# Antibody substitutions at a ferredoxin interface

The target is a ferredoxin from Bacillota: MKKVVINKDKCLGCGMCVGIESDVFDFDYDGLVKVNNDNINDDNKENVNNAIDSCPVAAIEVVDEESDE

The starting antibody Fv, numbered sequentially along each chain, is: VH: EVQLVESGGGLVQPGGSLRLSCAASGFTFSSYHMSWVRQAPGKGLEWVSLILSGRGRTYYADSVKGRFTISRDNSKNTLYLQMNSLRAEDTAVYYCARIDYGADTFYYDVWGQGTLVTVSS VL: DIQMTQSPSSLSASVGDRVTITCQASQDIYKILNWYQQKPGKAPKLLIYDASTLHTGVPSRFSGSGSGTDFTFTISSLQPEDIATYYCQQFFIRSNTFGQGTKVEIK

Backbone model:
Amino acid sequence: MKKVVINKDKCLGCGMCVGIESDVFDFDYDGLVKVNNDNINDDNKENVNNAIDSCPVAAIEVVDEESDE
Amino acid sequence: EVQLVESGGGLVQPGGSLRLSCAASGFTFSSYHMSWVRQAPGKGLEWVSLILSGRGRTYYADSVKGRFTISRDNSKNTLYLQMNSLRAEDTAVYYCARIDYGADTFYYDVWGQGTLVTVSS
Amino acid sequence: DIQMTQSPSSLSASVGDRVTITCQASQDIYKILNWYQQKPGKAPKLLIYDASTLHTGVPSRFSGSGSGTDFTFTISSLQPEDIATYYCQQFFIRSNTFGQGTKVEIK
């Protein structure tokens, strides 16, 4: 299954992704972005892809994970 | 035609309150983030607050946190700014602005004409 | 808050001159930088977003460049209708800020 993660070492905290898809992305206490809902589905995949494409530092990545971990 | 029209400005004493309105037309209001930006007489532009579309998360400039509240009513295509505990330094023209985005940033693509708020004894 | 320092605060130039305005951010903002034009008594108008992308309908004599902390706005050949105040703006969603503005006049 595919999941969305943020590389906080790259993240600027600009919030471009939060504005594009606020159900998936939110601000953490440190002012950087965190993921609220890391599942990519039919309802959010277009906006998640737009957020990935719009991230100025490429901090948003899609990773494969086994669901039984 | 895309339009934003502010209203509710006026003269108020320090410590008083005002509510600004911004009527939107010519576009799907509920799909856009919205913002208030102000300009004191003879001075530059200062961001006040913004509200996201969808769930409506809000953000505020430090100078207005705790005193101002941004809100929207998507059924009336209207953005609001409730201003409490007004101070002389809040005197400004208040603009309503629509937020759109490019590849790397958000920006204000449509602005109203502004409404003047004067805070004076 | 990210401070935006704009330079100069005012300038006067002749029609046809090249005009350059700079904007400096207090931290790295990548290309998250916009330029606006404001004529007296009017609301601001977007000229450039993403540091260098012209907004639809903006004349090609306007341009922007830069990334990180140092940004430049240029009018390649100043026209009489370009008399205005110009503002840079960074747009982090939690706190967006404008430069102080640069007033451009024709001498």

All structures and outcomes here are computational predictions, untested by experiment.

## CDR-L3 and the heavy-chain loops

Problem: The first mutant combines VH A103Q with VL F92P. VH A103 grazes target M16 and S54, while VL F92 rests on the target's L12, G13 and C14 loop. True or false: compared with the starting design, our incumbent, predicted binding changes very little.

Solution: False; predicted binding deteriorates sharply, and no reliable pose emerges. Proline removes the aromatic ring and constrains the backbone, which may disturb CDR-L3, although the glutamine could also contribute.

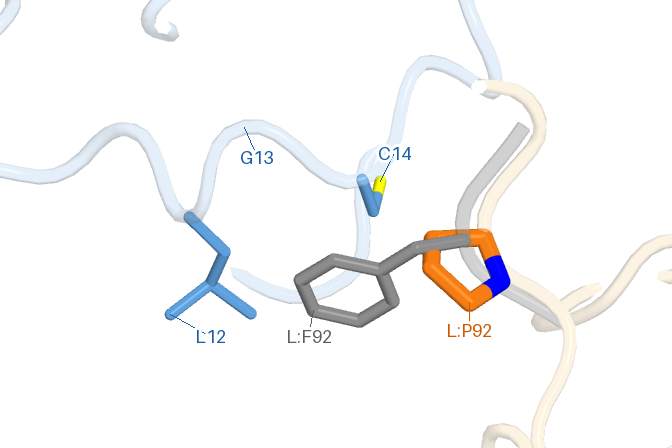
VL F92P beside target L12, G13 and C14, with the old side chain gray, the new one orange and target residues blue. Throughout, dashed lines are the polar contacts of just the one model drawn; the text follows the consensus of the predictions, so the two can differ.

Problem: VH A103P with VL F92G replaces the same lightly touching alanine and loop-covering phenylalanine. What is your verdict: a help, a hindrance, or neither for predicted binding?

Solution: A large hindrance in the model, which cannot place the antibody confidently. Glycine offers no side chain to cover the target loop, and proline may reshape CDR-H3.

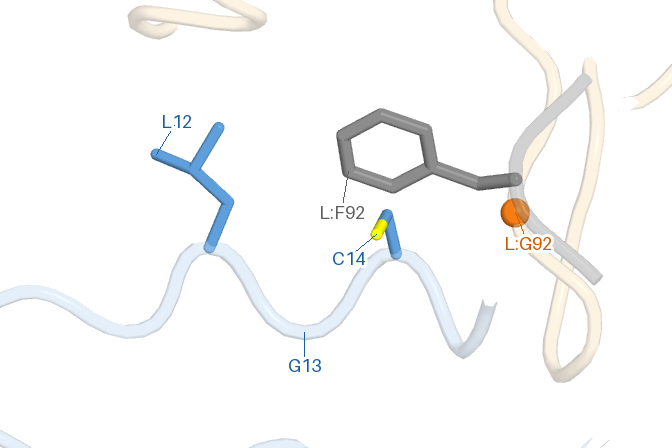
VL F92G beside target L12, G13 and C14.

Problem: In CDR-H2, VH R55 forms a salt bridge with target D23. VH R57 forms one with target D26 and hydrogen-bonds to the backbone of S22 and F25. VL I93 lies against target G15 and F27, with a backbone hydrogen bond to C14. Categorise VH R55K/R57S with VL I93N: predicted to enhance affinity, reduce it, or leave it alone?

Solution: Strongly affinity-reducing in the prediction, with no dependable pose. Lysine keeps its charge, but serine cannot replace arginine's reach and asparagine makes a greasy contact polar. Their separate costs are unknown.

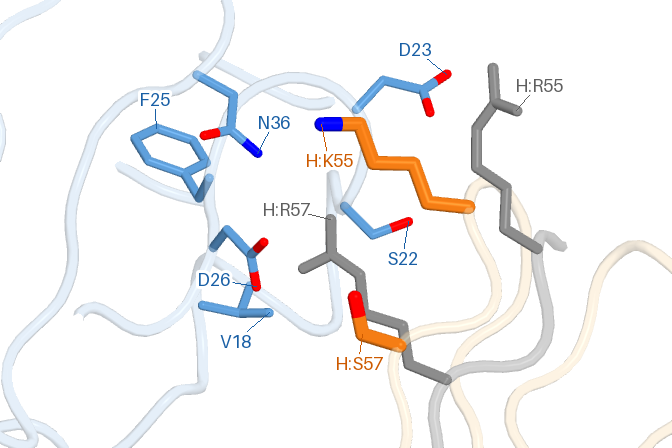
VH R57S and R55K with target V18, S22, D23, F25, D26 and N36.

Problem: VL I29 in CDR-L1 has no persistent target contact, VL F91 brushes target C14, and VL F92 covers target L12 to C14. Does the VL I29F/F91W/F92K mutant lose predicted affinity?

Solution: Yes, much predicted affinity is lost, and the pose is uncertain. Lysine puts a charge on a largely nonpolar patch, while the enlarged side chains may crowd the light-chain loops.

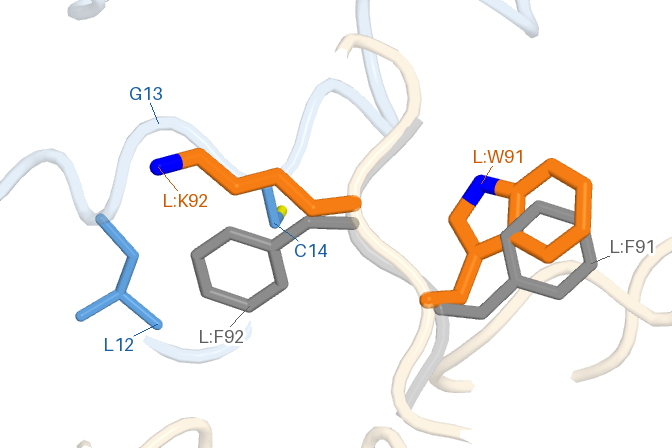
VL F92K and F91W with target L12, G13 and C14.

Problem: VH R57 pairs with target D26, VH Y101 in CDR-H3 leans on helical target residues M16 and I20, and VL F92 covers the C14 loop. Characterise the predicted effect of VH R57V/Y101H with VL F92A on binding.

Solution: Very unfavourable: modelled binding suffers, and no convincing arrangement appears. Removing a salt bridge while shrinking aromatic side chains probably weakens several parts of the interface together.

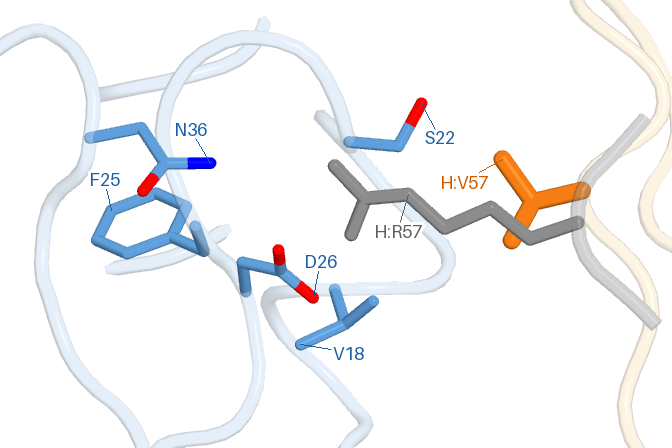
VH R57V with target V18, S22, F25, D26 and N36.

## Around target C14 and V18

Problem: VL T53 in CDR-L2 makes no lasting target contact, whereas VL F92 spans target L12 to C14. True or false: VL T53S/F92H changes the incumbent's predicted binding very little.

Solution: False; predicted binding deteriorates. VL S53 stays out of contact, and VL H92 packs only against target C14. The smaller, more polar ring is the likelier cause, since it covers less of the loop.

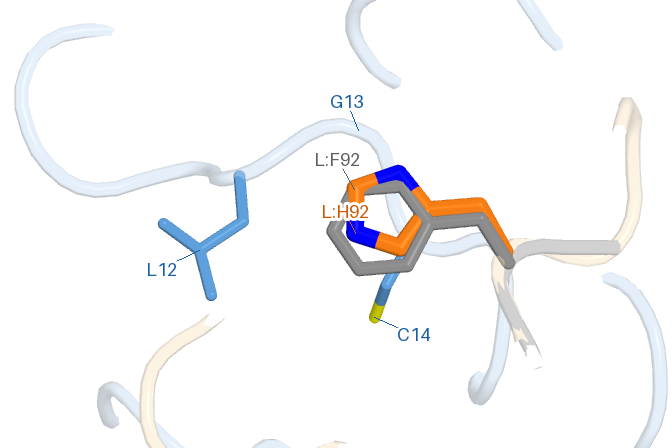
VL F92H with target L12, G13 and C14.

Problem: VH L52 in CDR-H2 skims target V18 and G19, and VL F91 skims target C14. Would you call VH L52M with VL F91L a help, a hindrance, or neither for predicted binding?

Solution: A hindrance, according to the model. VH M52 settles more fully against target V18 and G19, and VL L91 still brushes C14. The contacts do not explain the decline.

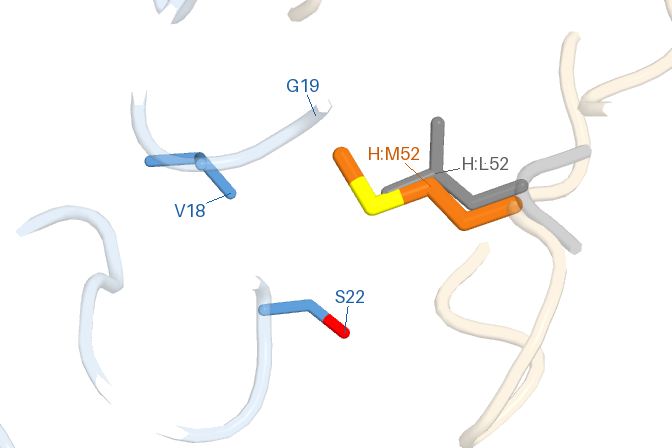
VH L52M with target V18, G19 and S22.

Problem: VH D104 in CDR-H3 lightly touches target M16 and P56. VL I93 meets target G15 and F27 and bonds to C14 through its backbone. Categorise VH D104T with VL I93L by predicted effect: affinity-enhancing, affinity-reducing, or affinity-neutral.

Solution: Affinity-enhancing in the prediction, so both substitutions enter the incumbent. VL L93 keeps the earlier contacts and adds target V18, while VH T104 grazes target M16, S54 and P56. Leucine's branching may fit this hydrophobic patch better, and dropping a negative charge may suit an acidic target. Neither is tested alone.

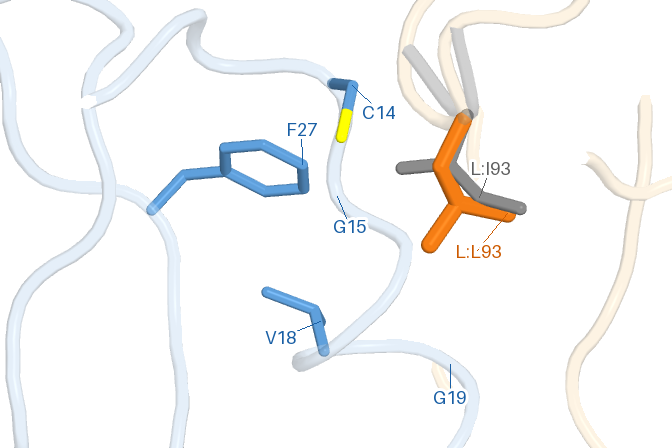
VL I93L with target C14, G15, V18, G19 and F27.

## The M16 helix and its flanks

Problem: VH F106 in CDR-H3 lies on target M16 and G19, and VL D28 in CDR-L1 grazes target L12. Is VH F106R with VL D28N predicted to lose affinity?

Solution: Yes, predicted affinity is lost. VH R106 packs on target M16 and hydrogen-bonds to its backbone, but VH Y101 loses its packing on target M16 and I20. VL N28 still grazes L12. The new bond apparently cannot repay the lost aromatic cover.

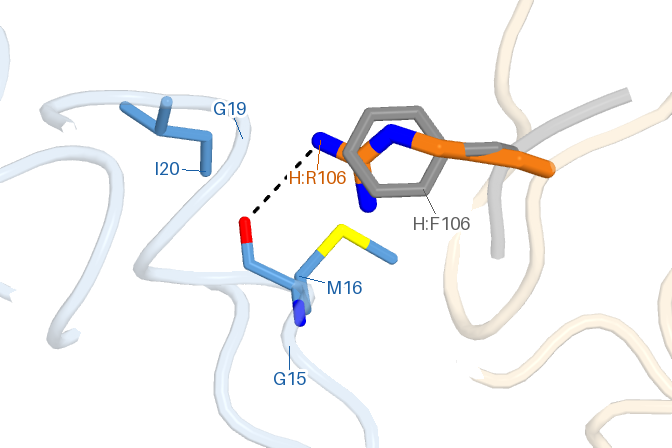
VH F106R with target G15, M16, G19 and I20.

Problem: VH R57 engages target D26 and the S22 and F25 backbone, VL D28 brushes target L12, and VL F92 covers target L12 to C14. Characterise the predicted effect of VH R57I with VL D28F/F92L.

Solution: Unfavourable: modelled binding suffers. VL F28 gains packing on target L12, but VL L92 retains only C14. VH I57 merely brushes target S22, and VH R55 loses packing on target D23. Isoleucine cannot supply arginine's polar bonds, which probably matters more than the gain at L12.

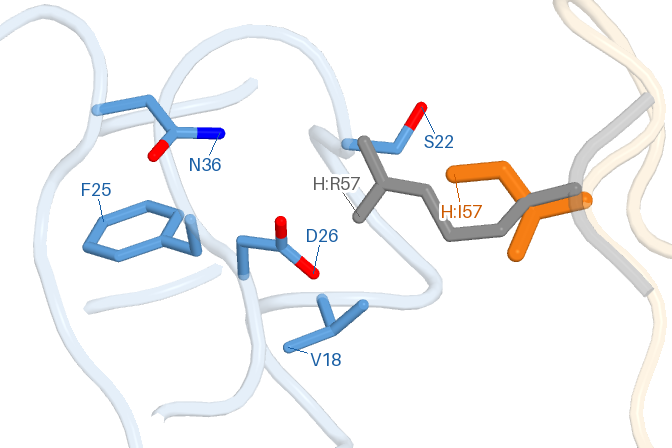
VH R57I with target V18, S22, F25, D26 and N36.

Problem: VH H33 in CDR-H1 hydrogen-bonds to the backbone of target G19, VH T105 grazes target M16, and VL I32 in CDR-L1 contacts target C14. True or false: VH H33N/T105I with VL I32M leaves predicted binding much the same.

Solution: False; predicted binding improves, and all three join the incumbent. VH N33 preserves the hydrogen bond, VH I105 still grazes M16, and VL M32 reaches both C14 and M16. Elsewhere, VH L52 settles onto target V18 and G19, and VH Y101 hydrogen-bonds to target N50. VL Y30 gives up packing on target P56, as does VL F92 on target L12 and G13. Methionine's flexible reach may help, though the credit cannot be divided.

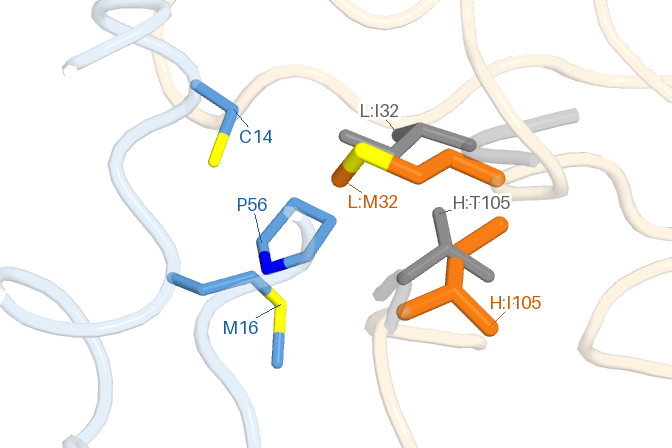
VL I32M and VH T105I with target C14, M16 and P56.

Problem: VH R57 pairs with target D26, VH F106 now covers target M16, G19 and I20, and VL L93 meets target G15, V18 and F27. Your verdict on VH R57S/F106H with VL L93S: a predicted help, hindrance, or neither?

Solution: A severe predicted hindrance, without a trustworthy pose. The mutant removes a salt bridge and makes hydrophobic contacts polar, and any of these changes could be costly.

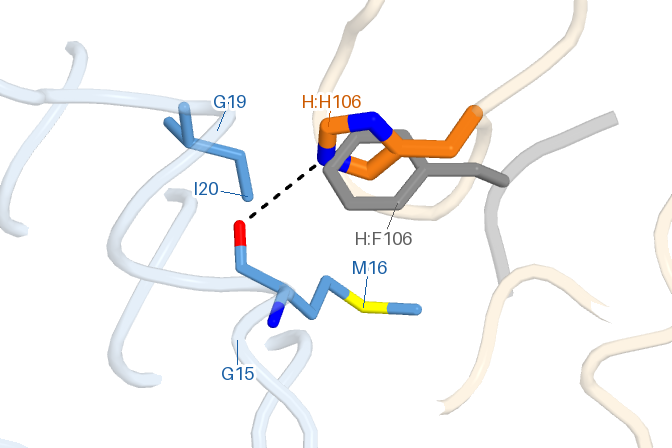
VH F106H with target G15, M16, G19 and I20.

## CDR-H2 and target V18 to S22

Problem: VH L52 rests on target V18 and G19, and VH F106 on target M16, G19 and I20. Categorise VH L52Y/F106L: predicted to be affinity-enhancing, affinity-reducing, or affinity-neutral?

Solution: Strongly affinity-reducing in the model. VH Y52 contacts target V18 and S22, while VH L106 keeps only M16. VH R55 loses its salt bridge to target D23, and VH R57 its hold on S22. The bulky tyrosine may displace these arginines while leucine leaves the helix less covered.

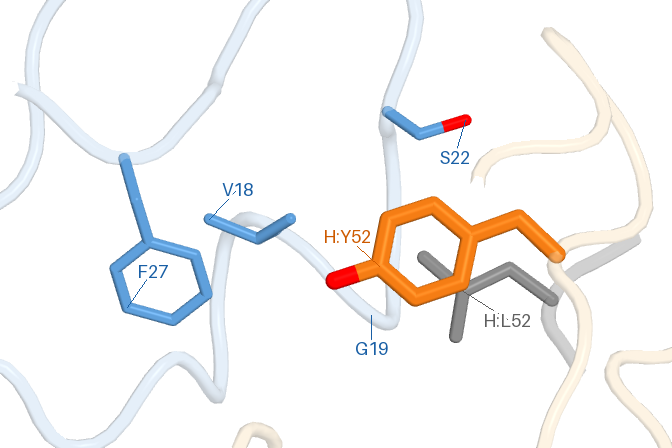
VH L52Y with target V18, G19, S22 and F27.

Problem: VH L52 sits against target V18 and G19, and VL F92 against target C14. Does VH L52S with VL F92L lose predicted affinity?

Solution: Yes, predicted affinity falls steeply. VL L92 keeps C14, but VH S52 only grazes target S22. VH R55 gains contact with S22 and VL L93 with target G19, yet VH R57 loses its S22 packing and F25 hydrogen bond, and VL M32 leaves target M16. Serine may leave a gap that lets the interface shift.

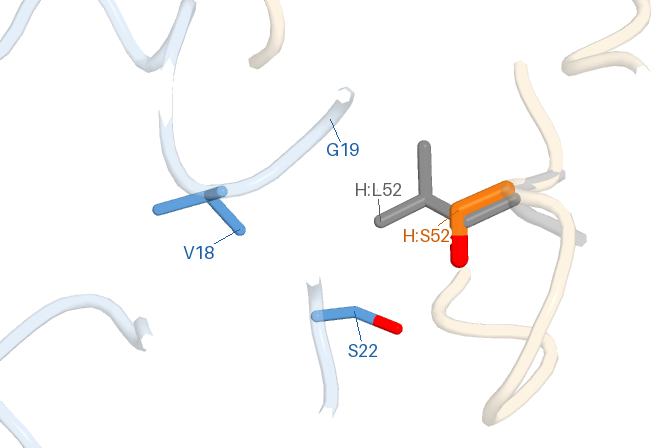
VH L52S with target V18, G19 and S22.

## The P56 loop and the F27 patch

Problem: VH T104 now packs against target P56, VL Y30 against target L12 and V57, and VL M32 against target C14 and M16. Characterise the predicted effect of VH T104M with VL Y30W/M32V.

Solution: Unfavourable: predicted binding suffers. VH M104 keeps P56, VL W30 packs there and bonds to its backbone, and VL F92 regains target L12 and G13. However, VL V32 only brushes P56, and VH Y101 loses its bond to target N50. Valine seems too short to bridge C14 and M16.

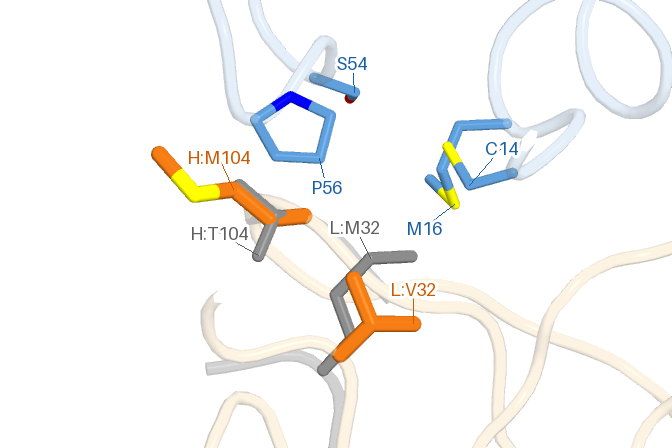
VH T104M and VL M32V with target C14, M16, S54 and P56.

Problem: VH F106 covers target M16, G19 and I20, and VL L93 contacts target G15, V18 and F27. True or false: VH F106A with VL L93T changes predicted binding very little.

Solution: False; predicted binding deteriorates greatly, with no secure pose. Both side chains shrink, probably stripping hydrophobic cover from the helix and the neighbouring strand.

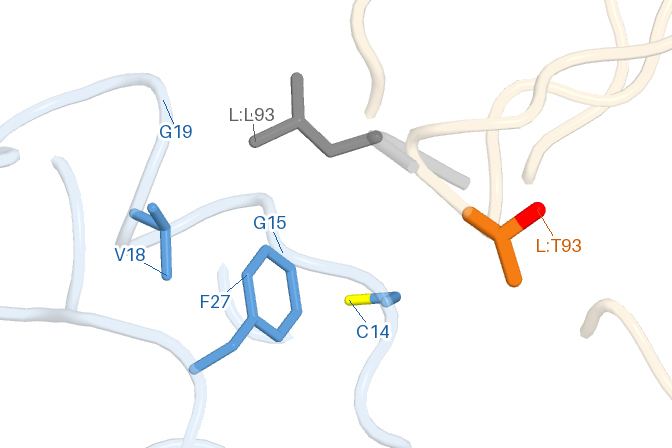
VL L93T, laid onto the incumbent's pose, with target C14, G15, V18, G19 and F27.

Problem: VH R55 forms a salt bridge with target D23, and VL L93 lies against target G15, V18 and F27. Is VH R55H with VL L93H a help, a hindrance, or neither for predicted binding?

Solution: A major hindrance in the prediction, and the pose is unresolved. Histidine is shorter than arginine and mostly neutral, and more polar than leucine, so it plausibly suits neither site.

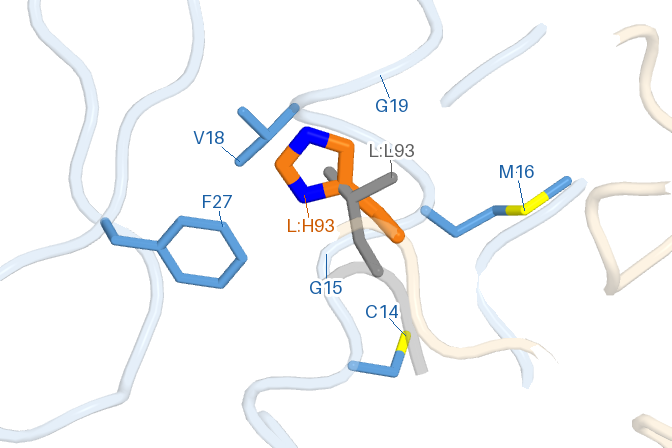
VL L93H with target C14, G15, M16, V18, G19 and F27.

## What the target wants

The best design carries VH H33N/D104T/T105I and VL I32M/I93L: VH: EVQLVESGGGLVQPGGSLRLSCAASGFTFSSYNMSWVRQAPGKGLEWVSLILSGRGRTYYADSVKGRFTISRDNSKNTLYLQMNSLRAEDTAVYYCARIDYGATIFYYDVWGQGTLVTVSS VL: DIQMTQSPSSLSASVGDRVTITCQASQDIYKMLNWYQQKPGKAPKLLIYDASTLHTGVPSRFSGSGSGTDFTFTISSLQPEDIATYYCQQFFLRSNTFGQGTKVEIK

It is predicted to bind far better than the start, with moderate confidence in the modelled interface.

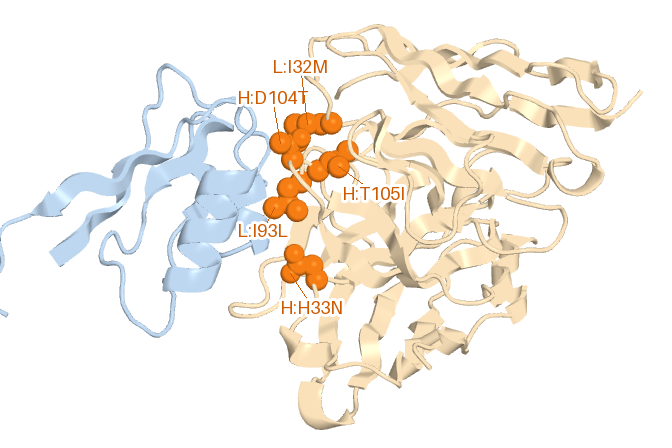
The final complex, with the target pale blue, the binder pale orange and side chains that differ from the start as orange spheres.

The predictions favor a hydrophobic centre with positive charge at its edge, although every mutant combines substitutions, so individual preferences are inferences. Target C14 to I20 suits aromatic rings at VH Y101, VH F106 and VL F92, leucine at VH 52 and VL 93, and a long, flexible methionine at VL 32. VH Y59 and VL R94 join VL L93 against target F27.

At the edge, the predictions favor VH R55 and R57 opposite target D23 and D26, asparagine at VH 33 bonding to the G19 backbone, and uncharged threonine at VH 104 beside P56. They argue against removing those arginines, shrinking the central side chains or making them polar, and either enlarging or trimming VH L52. A new contact is a poor bargain in these models when it costs existing packing or a salt bridge.